# Helix-turn-helix domain protein (Mycolicibacterium): minibinder design notes

Target, helix-turn-helix domain protein from Mycolicibacterium: MENTRVDEAAAYFADRLRTLMGGHLAVQPRTGRQRRVTPLSVHRMLQVEHPDLKLSQTQWYRYCNGVASPRLNEVCAVADIFGVTPSYFVRDTHPH

Starting binder, 88 residues: NKKKKYILTEEERKRLDNVDTSDIEDTLEFLAMVAFKAFMVTGNKKFEKLLKRSVDVYKAYEDFEISDETTRRLIMEIVKELKEVLAQ

Co-folded model of the target and the binder:
């Protein structure tokens, strides 16, 4: 029973996020190595840059796995982390 | 252990049975993922607590609050508890 529009939006967000994480590098503070960002490291960035979100690790992992749809302010914060517009995470269902 | 086959893949289960702490960050991300998957499947709040512990250890390590040796010990404690709860 996972055929709601919320399920589609959740899956779309997770897929777009996965694509961005696969192309984004960060320096690990302790080792100095460059590695692709991960759900865990992005959550740390969100907590530092957007502490007002109060986004738990559990809820963040739900978003990363397409189990729940983020709120609009959460989409905006993630977009800010990656330097993309929030529309990157929202499926375009209308002609331009 | 039949309980593990519905939560983890065979590869994940084998990795949990023989954890390699040479890459601390990668190992903690694996433990966080295992705890999360187990929480989603079972609803058992012990797994949510283990997810939080894995993340807290990761942050403390990254912030230089704990040594590599301390971090590896905490990792093995999380592994032990994950395996115990998964076996229930």

Nothing on this page was measured in a laboratory: the structures and the binding outcomes alike are computed predictions.

## Step 1: Phe36Leu + Glu62Phe

Against the target, the Phe36Leu + Glu62Phe variant was predicted to perform far worse than the parent sequence, which was kept. In the parent, the binder's Phe36 (helix 2) packed on the target's Tyr61, Arg62 and Asn65, and its Glu62 (helix 3) lay against Pro29. With both swaps, the model could not place either new side chain with confidence. Leucine has no aromatic ring to offer Tyr61, which may have mattered, but the two swaps were not tested apart.

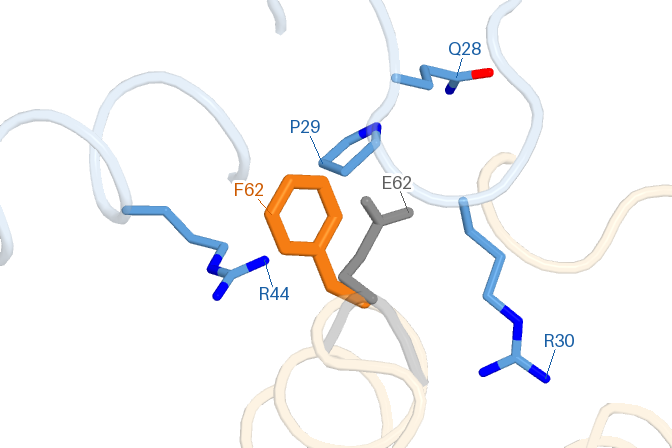
Glu62Phe laid onto the earlier design's pose, near target residues Gln28, Pro29, Arg30 and Arg44; the old side chain is gray, the new one orange and the target blue. In every panel, a dashed line is a polar contact in that particular model; the discussion ignores those that don't recur across predictions.

## Step 2: Tyr58Lys

The binder with Tyr58Lys was expected to bind the target far less avidly than the parent sequence, so the swap was dropped. Tyr58 sits on helix 3, where it packed on the target's Leu40 and Arg44. The model gave no reliable placement for the lysine. A probable reason is charge: lysine brings a positive group to a spot shared by a greasy leucine and an arginine that is itself positive.

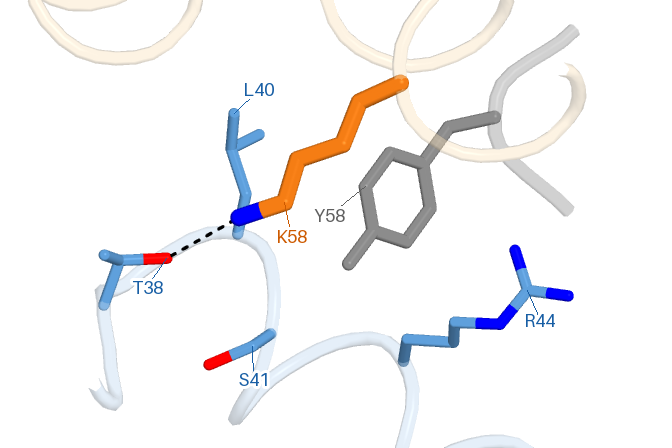
Tyr58Lys, with target residues Thr38, Leu40, Ser41 and Arg44.

## Step 3: Phe36Gln

Binding-wise, the Phe36Gln variant was predicted to be severely impaired, and the parent sequence stayed in place. This swap was made alone, so the result belongs to position 36. Phe36 had packed on the target's Tyr61, Arg62 and Asn65 from helix 2; glutamine there had no trustworthy modelled position. Glutamine is polar and lacks a ring, so it is probably a poor replacement for a side chain that works by packing.

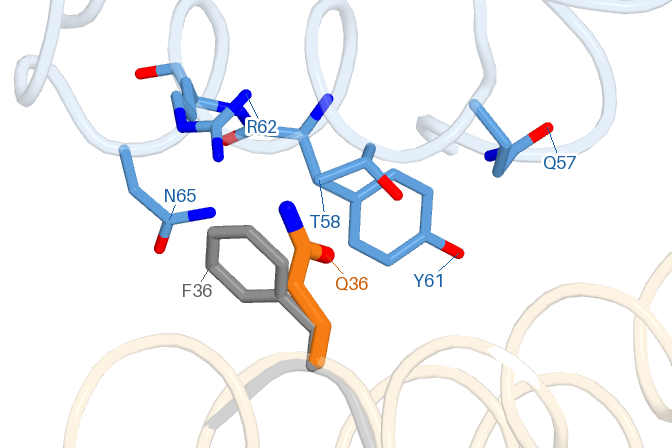
Phe36Gln laid onto the earlier design's pose, with target residues Gln57, Thr58, Tyr61, Arg62 and Asn65.

## Step 4: Tyr58Val

The Tyr58Val variant was predicted to keep roughly the affinity of the parent sequence. With no gain to bank, the parent was retained. Valine still packed on the target's Leu40 but no longer reached Arg44. The contact with Leu40 is nonpolar, and valine can supply that despite its small size, which may be why so large a trim cost so little.

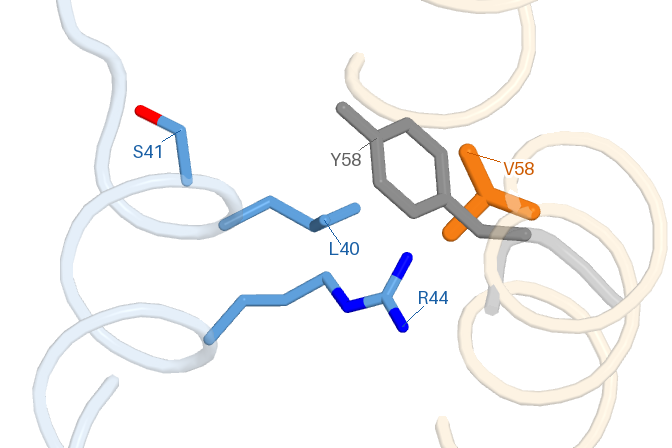
Tyr58Val, with target residues Leu40, Ser41 and Arg44.

## Step 5: Tyr58Arg

Against the target, the Tyr58Arg variant was predicted to perform far worse than the parent sequence, and it was not carried forward. The tyrosine's packing on the target's Leu40 and Arg44 gave way to an arginine that the model could not position confidently. Arginine is long enough to reach across the site, but it would bring a positive charge close to the target's own Arg44, a likely source of the trouble.

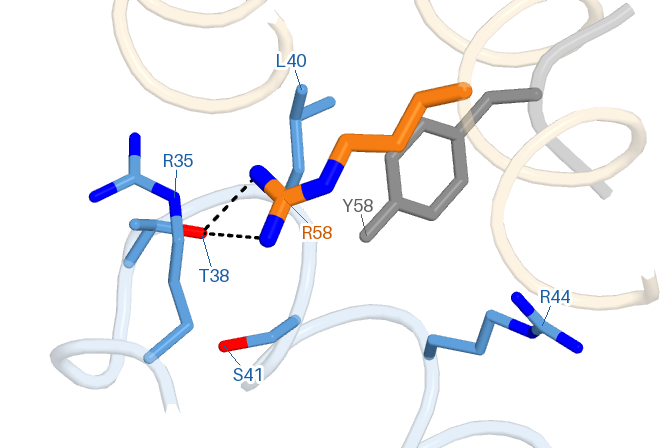
Tyr58Arg, with target residues Arg35, Thr38, Leu40, Ser41 and Arg44.

## Step 6: Glu25Leu + Phe36Tyr

The binder with Glu25Leu + Phe36Tyr was expected to bind the target far less avidly than the parent sequence, which remained the basis for the next step. Glu25, on helix 2, had made only marginal contact with the target's Gln28, Arg30 and Thr31, whereas Phe36 packed firmly on Tyr61, Arg62 and Asn65. Neither replacement had a dependable modelled position. Tyrosine keeps the ring but adds a polar hydroxyl, which may not suit the packed spot; the loss of Glu25's negative charge could equally have contributed.

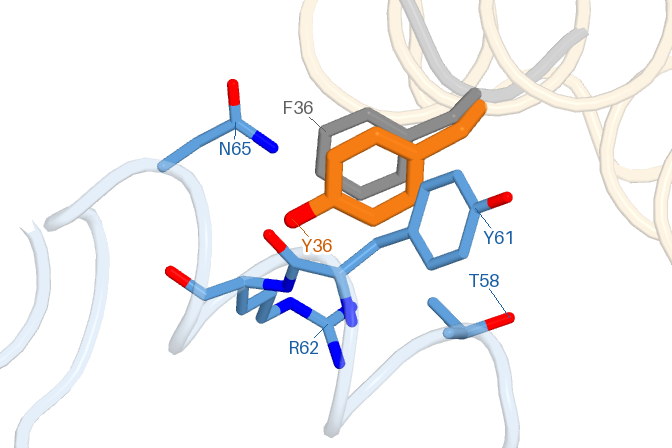
Phe36Tyr laid onto the earlier design's pose, with target residues Thr58, Tyr61, Arg62 and Asn65.

## Step 7: Tyr58Phe

Binding-wise, the Tyr58Phe variant was predicted to be about unchanged, and the parent sequence was kept. Phenylalanine held the packing on the target's Leu40 but lost the contact with Arg44. Elsewhere, the binder's Glu25 picked up a hydrogen bond to Gln28 and packed on it. The swap removes only a hydroxyl, so that group probably contributes little here.

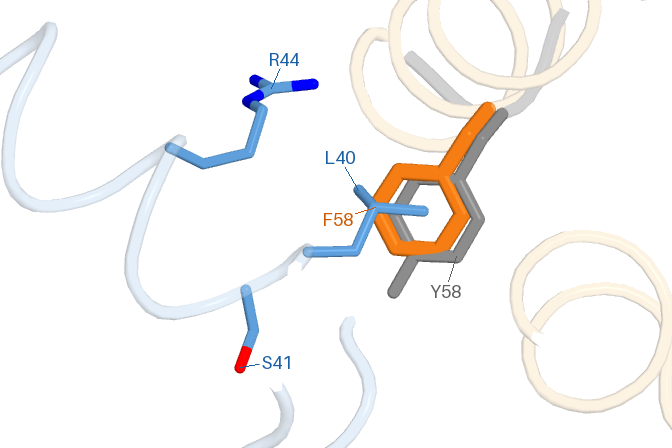
Tyr58Phe, with target residues Leu40, Ser41 and Arg44.

## Step 8: Glu48Ser

The Glu48Ser variant was predicted to lose affinity for the target, so the parent sequence stood. Glu48, on helix 3, had formed a hydrogen bond to the target's Thr58; Ser48 made no lasting contact. Serine is much shorter and probably cannot span the gap. On helix 2, the binder's Glu29 gained packing on Pro39 and a hydrogen bond to the backbone of Leu40, but these did not make up the predicted loss.

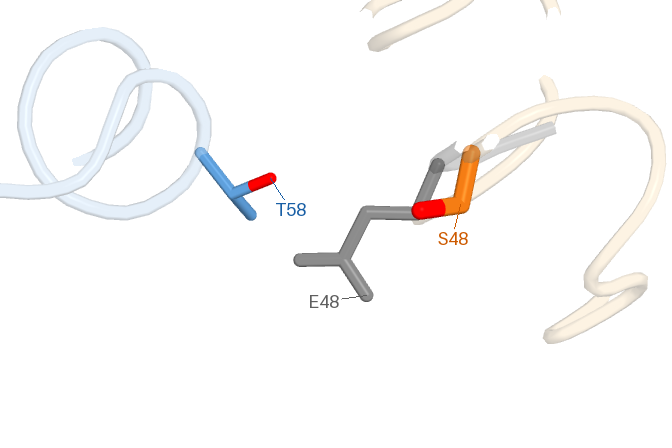
Glu48Ser, with target residue Thr58.

## Step 9: Asp23Gln + Phe36Leu + Tyr58Trp + Tyr61Trp

Against the target, the Asp23Gln + Phe36Leu + Tyr58Trp + Tyr61Trp variant was predicted to perform far worse than the parent sequence, which was left alone. Four contact residues changed at once. In the parent, Asp23 (a loop) formed a salt bridge with the target's Arg35, Phe36 packed on Tyr61, Arg62 and Asn65, Tyr58 on Leu40 and Arg44, and Tyr61 on Arg30, with a backbone hydrogen bond as well. None of the new side chains was confidently placed. Glutamine cannot form Asp23's salt bridge, one plausible cost among several that cannot be separated.

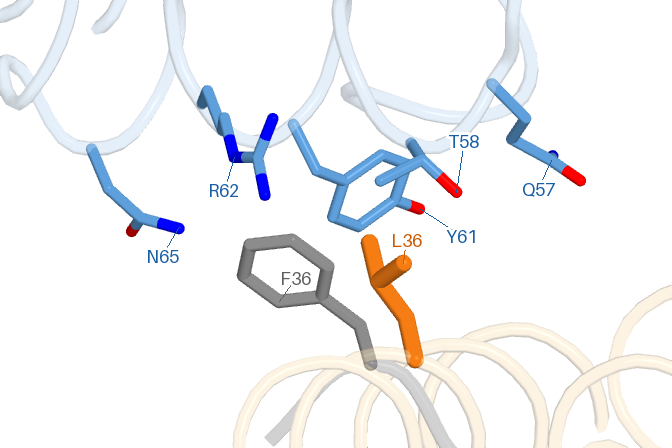
Phe36Leu, with target residues Gln57, Thr58, Tyr61, Arg62 and Asn65.

## Step 10: Phe36Val + Tyr58Asp + Glu62Pro + Ile66Arg

The binder with Phe36Val + Tyr58Asp + Glu62Pro + Ile66Arg was expected to bind the target far less avidly than the parent sequence, and none of the swaps was kept. They touched the Phe36 and Tyr58 packing, Glu62's contact with the target's Pro29, and the loop residue Ile66, whose backbone hydrogen-bonded to Arg30. The model was not confident about any of the four replacements. Proline tends to disturb helices, so Glu62Pro may have upset helix 3, though no single swap can be blamed.

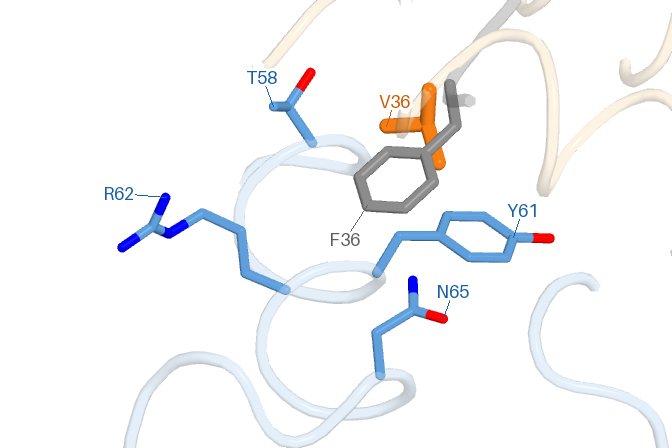
Phe36Val, with target residues Thr58, Tyr61, Arg62 and Asn65.

## Step 11: Leu51Phe

Binding-wise, the Leu51Phe variant was predicted to be improved, and it became the new parent sequence. Leu51, on helix 3, had packed on the target's Gln57 and Thr58. Phe51 kept both and added Tyr61, probably because its ring is larger and can lie against another aromatic residue. The binder's Met33 also came to pack on Tyr61, while Ala32, Phe39 and Met40 gave up their contacts with Tyr61, Thr58 and Arg62 respectively.

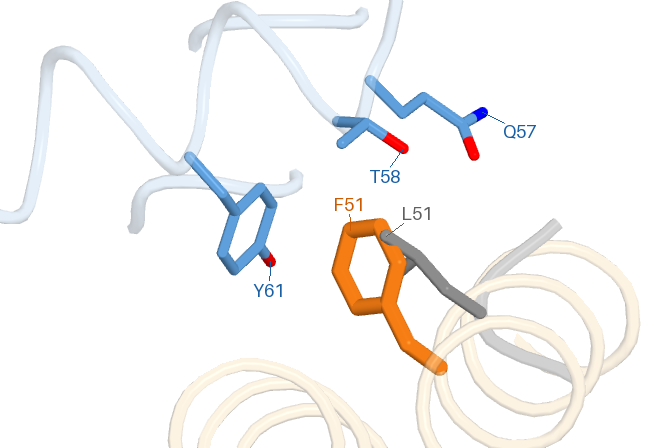
Leu51Phe, with target residues Gln57, Thr58 and Tyr61.

## Step 12: Tyr58Phe + Tyr61Arg

The Tyr58Phe + Tyr61Arg variant was predicted to lose a great deal of affinity for the target, so the parent with Phe51 was retained. Phe58 packed on the target's Leu40 just as Tyr58 had. Arg61 found no stable contact, whereas Tyr61 had packed on Arg30 and hydrogen-bonded to it through its backbone. Nearby, Glu62 lost Pro29, and Phe64 and Ile66 lost Arg30. Tyr58Phe alone had been neutral in the earlier parent, which points towards Arg61, whose positive charge would sit badly beside Arg30.

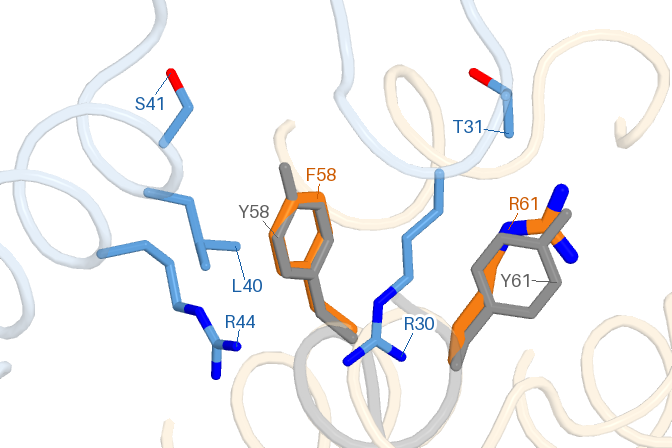
Tyr58Phe and Tyr61Arg, with target residues Arg30, Thr31, Leu40, Ser41 and Arg44.

## Step 13: Asp68Asn

Against the target, the Asp68Asn variant was predicted to perform about on par with the parent sequence, which was therefore kept. Asp68, at helix 4, held the target's Arg30 in a salt bridge; Asn68 replaced this with a hydrogen bond. Asparagine is close to aspartate in size but uncharged, so keeping a polar contact with Arg30 seems to have been enough at this position.

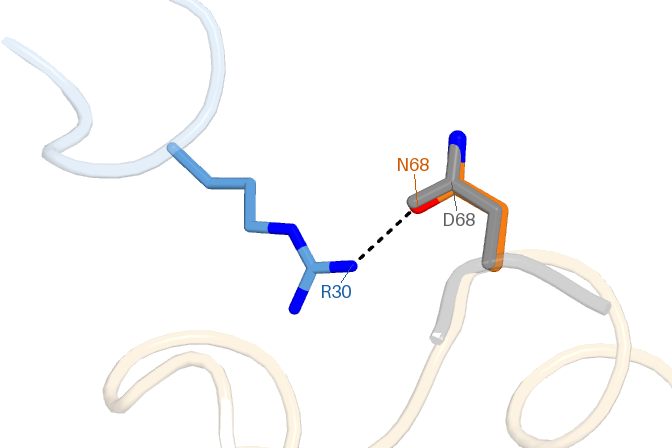
Asp68Asn, with target residue Arg30.

## Step 14: Asp23Gly + Phe51Tyr

The binder with Asp23Gly + Phe51Tyr was expected to bind the target far less avidly than the parent sequence, and both swaps were discarded. In this parent, Asp23 formed salt bridges with the target's Arg33 and Arg35. Glycine has no side chain with which to replace them, a likely part of the loss. Tyr51 stayed on Tyr61 and gained a hydrogen bond to Thr58, but no longer packed on Gln57, and Phe36 lost Asn65. How the damage divides between the swaps is unknown.

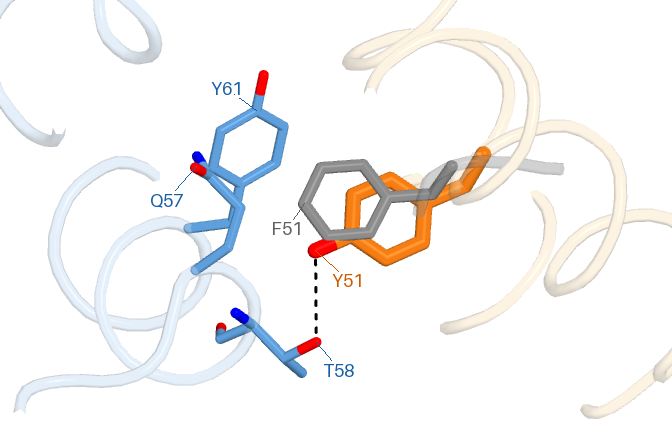
Phe51Tyr, with target residues Gln57, Thr58 and Tyr61.

## Step 15: Met40Leu + Lys59Tyr

Binding-wise, the Met40Leu + Lys59Tyr variant was predicted to be improved, and it became the parent sequence. Met40, on helix 2, had only grazed the target's Arg62 and Val67; Leu40 packed on Asn65 and Val67. On helix 3, Lys59 had packed on Arg44 and hydrogen-bonded to Gln47. Tyr59 still packed on Arg44, and its hydrogen bonds now went to His43 and the backbone of the target's Leu40. Removing a positive charge from beside Arg44 may have helped. Phe36 also gained Thr58, while Glu62 lost a salt bridge with Arg44. The two swaps share the credit.

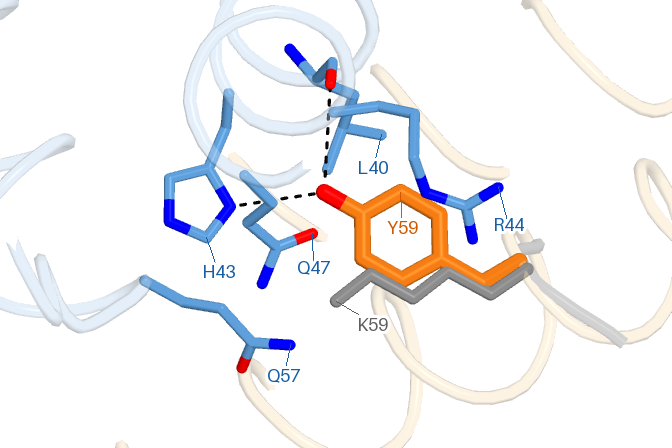
Lys59Tyr, with target residues Leu40, His43, Arg44, Gln47 and Gln57.

## Step 16: Thr21Asp + Asp26Glu + Met33Gln + Lys52Asp

The Thr21Asp + Asp26Glu + Met33Gln + Lys52Asp variant was predicted to gain affinity for the target, and all four swaps entered the parent sequence. Residue 21, in a loop, had no steady contact before or after. On helix 2, Glu26 packed on the target's Arg35, which Asp26 had scarcely met, and Gln33 exchanged Met33's packing on Tyr61 for a hydrogen bond to Asn65. On helix 3, Asp52 hydrogen-bonded to Gln57, where Lys52 had made only weak contact. The added negative charge may suit an arginine-rich target surface, but the gain belongs to the set.

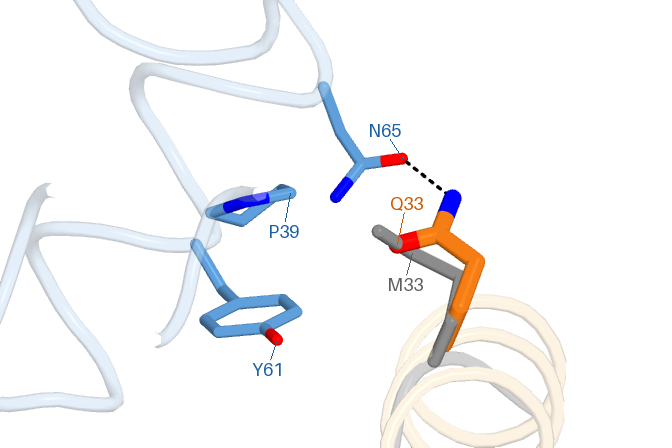
Met33Gln, with target residues Pro39, Tyr61 and Asn65.

## Step 17: Gln33Ile

Against the target, the Gln33Ile variant was predicted to perform worse than the parent sequence, so Gln33 stayed. Ile33 lost the hydrogen bond to the target's Asn65 and made only glancing contact with Tyr61. Isoleucine's side chain is purely hydrocarbon and cannot hydrogen-bond, which probably explains the drop.

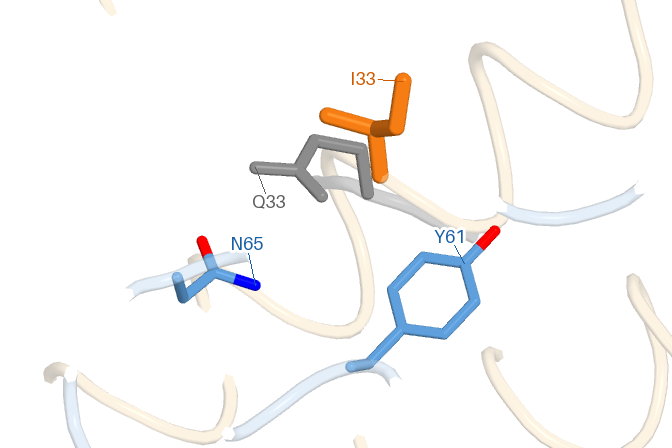
Gln33Ile, with target residues Tyr61 and Asn65.

## Step 18: Glu48Arg + Val55Met

The binder with Glu48Arg + Val55Met was expected to bind the target far less avidly than the parent sequence, which was kept. The contacts do not account for so large a fall. Arg48 hydrogen-bonded to the target's Thr58, which Glu48 had touched only lightly in this parent, and Met55 kept Val55's packing on Leu40 and Gln57 while adding Tyr61. The one recorded loss was Phe51's packing on Thr58. Reversing the charge at position 48 may be unfavorable, but the pair was not split.

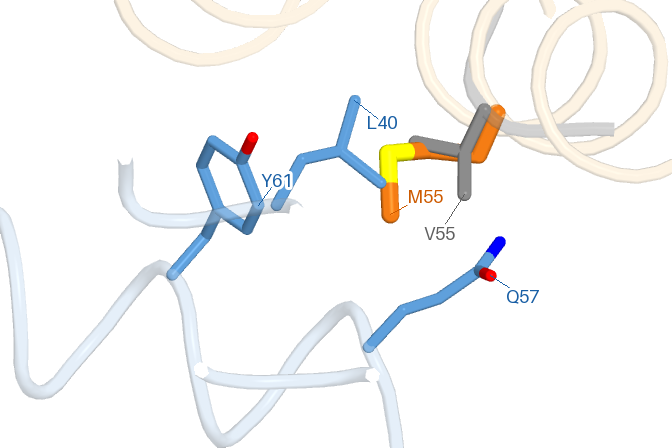
Val55Met, with target residues Leu40, Gln57 and Tyr61.

## Step 19: Asp52Thr + Asp56Asn + Tyr61Met + Phe64Asp

Binding-wise, the Asp52Thr + Asp56Asn + Tyr61Met + Phe64Asp variant was predicted to be impaired, and the parent sequence was not replaced. Thr52 lost the hydrogen bond to the target's Gln57, and residue 56 touched Gln57 only faintly either way. Met61 still packed on Arg30, but the backbone hydrogen bonds from positions 61 and 66 to Arg30 disappeared. Asp64 barely met Arg30, where Phe64 had packed. Glu25 gained a salt bridge with Arg30. The weaker hold on Arg30 is a reasonable suspect, shared among the swaps.

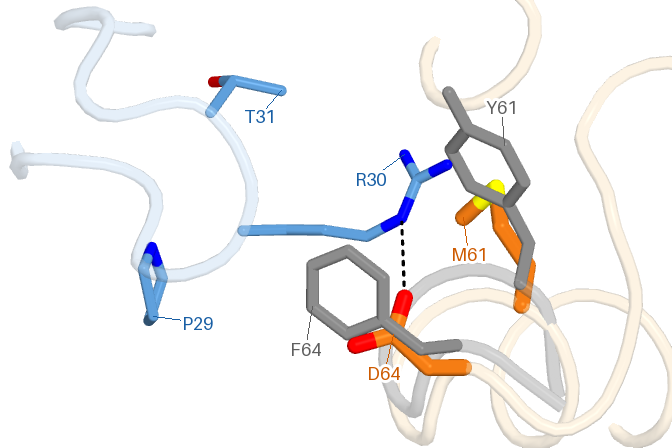
Tyr61Met and Phe64Asp, with target residues Pro29, Arg30 and Thr31.

## The final design

The best design was the parent left by Thr21Asp + Asp26Glu + Met33Gln + Lys52Asp, which also carries Leu51Phe, Met40Leu and Lys59Tyr. It was predicted to bind far better than the starting binder, with a confidently modelled interface.

Final binder: NKKKKYILTEEERKRLDNVDDSDIEETLEFLAQVAFKAFLVTGNKKFEKLFDRSVDVYYAYEDFEISDETTRRLIMEIVKELKEVLAQ

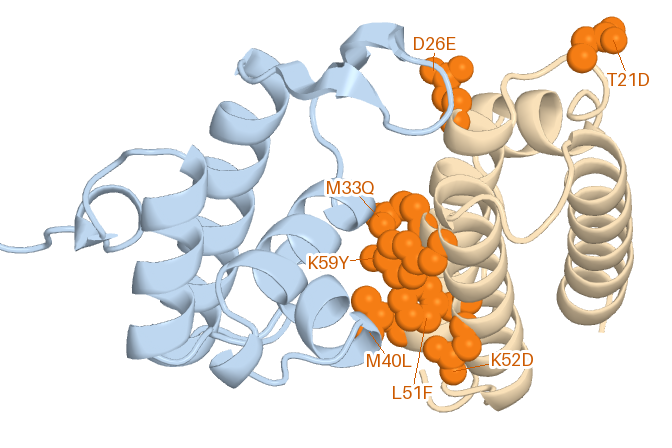
The whole final complex, target pale blue and binder pale orange, with the side chains that differ from the start as orange spheres.

## What this target wants from a binder

The predictions favor an aromatic and nonpolar core on helices 2 and 3, edged with acidic and polar groups. At position 36, phenylalanine packs against the target's Tyr61 and its neighbors. Glutamine alone was heavily penalized there, and leucine, tyrosine and valine appeared only in failing combinations. Position 51 favors phenylalanine over leucine; tyrosine was tried only alongside the loss of Asp23.

Position 58 needs a nonpolar surface for the target's Leu40. Tyrosine, phenylalanine and valine were about equal, while lysine and arginine were strongly disfavored. Tyrosine at 59 and leucine at 40 look useful, though they were tested only together.

Around the target's arginines, negative or neutral polar groups are the safer choice. Asp23 faces Arg33 and Arg35, and both variants lacking it did far worse, always with other swaps present. At 68, aspartate and asparagine served equally well against Arg30. Tyr61 and Phe64 also pack on Arg30; every variant that changed Tyr61 lost ground, but never with that swap alone.

Hydrogen-bonding side chains suit the rim: glutamine at 33 for Asn65, where isoleucine was worse, and glutamate at 48, where serine was worse. Aspartate at 52, reaching Gln57, is supported only by grouped swaps.

The things to avoid are positive charge at 58, and probably at 61, and the loss of the aromatic ring at 36. Proline at 62 is a doubtful choice too, though its one trial included three other swaps.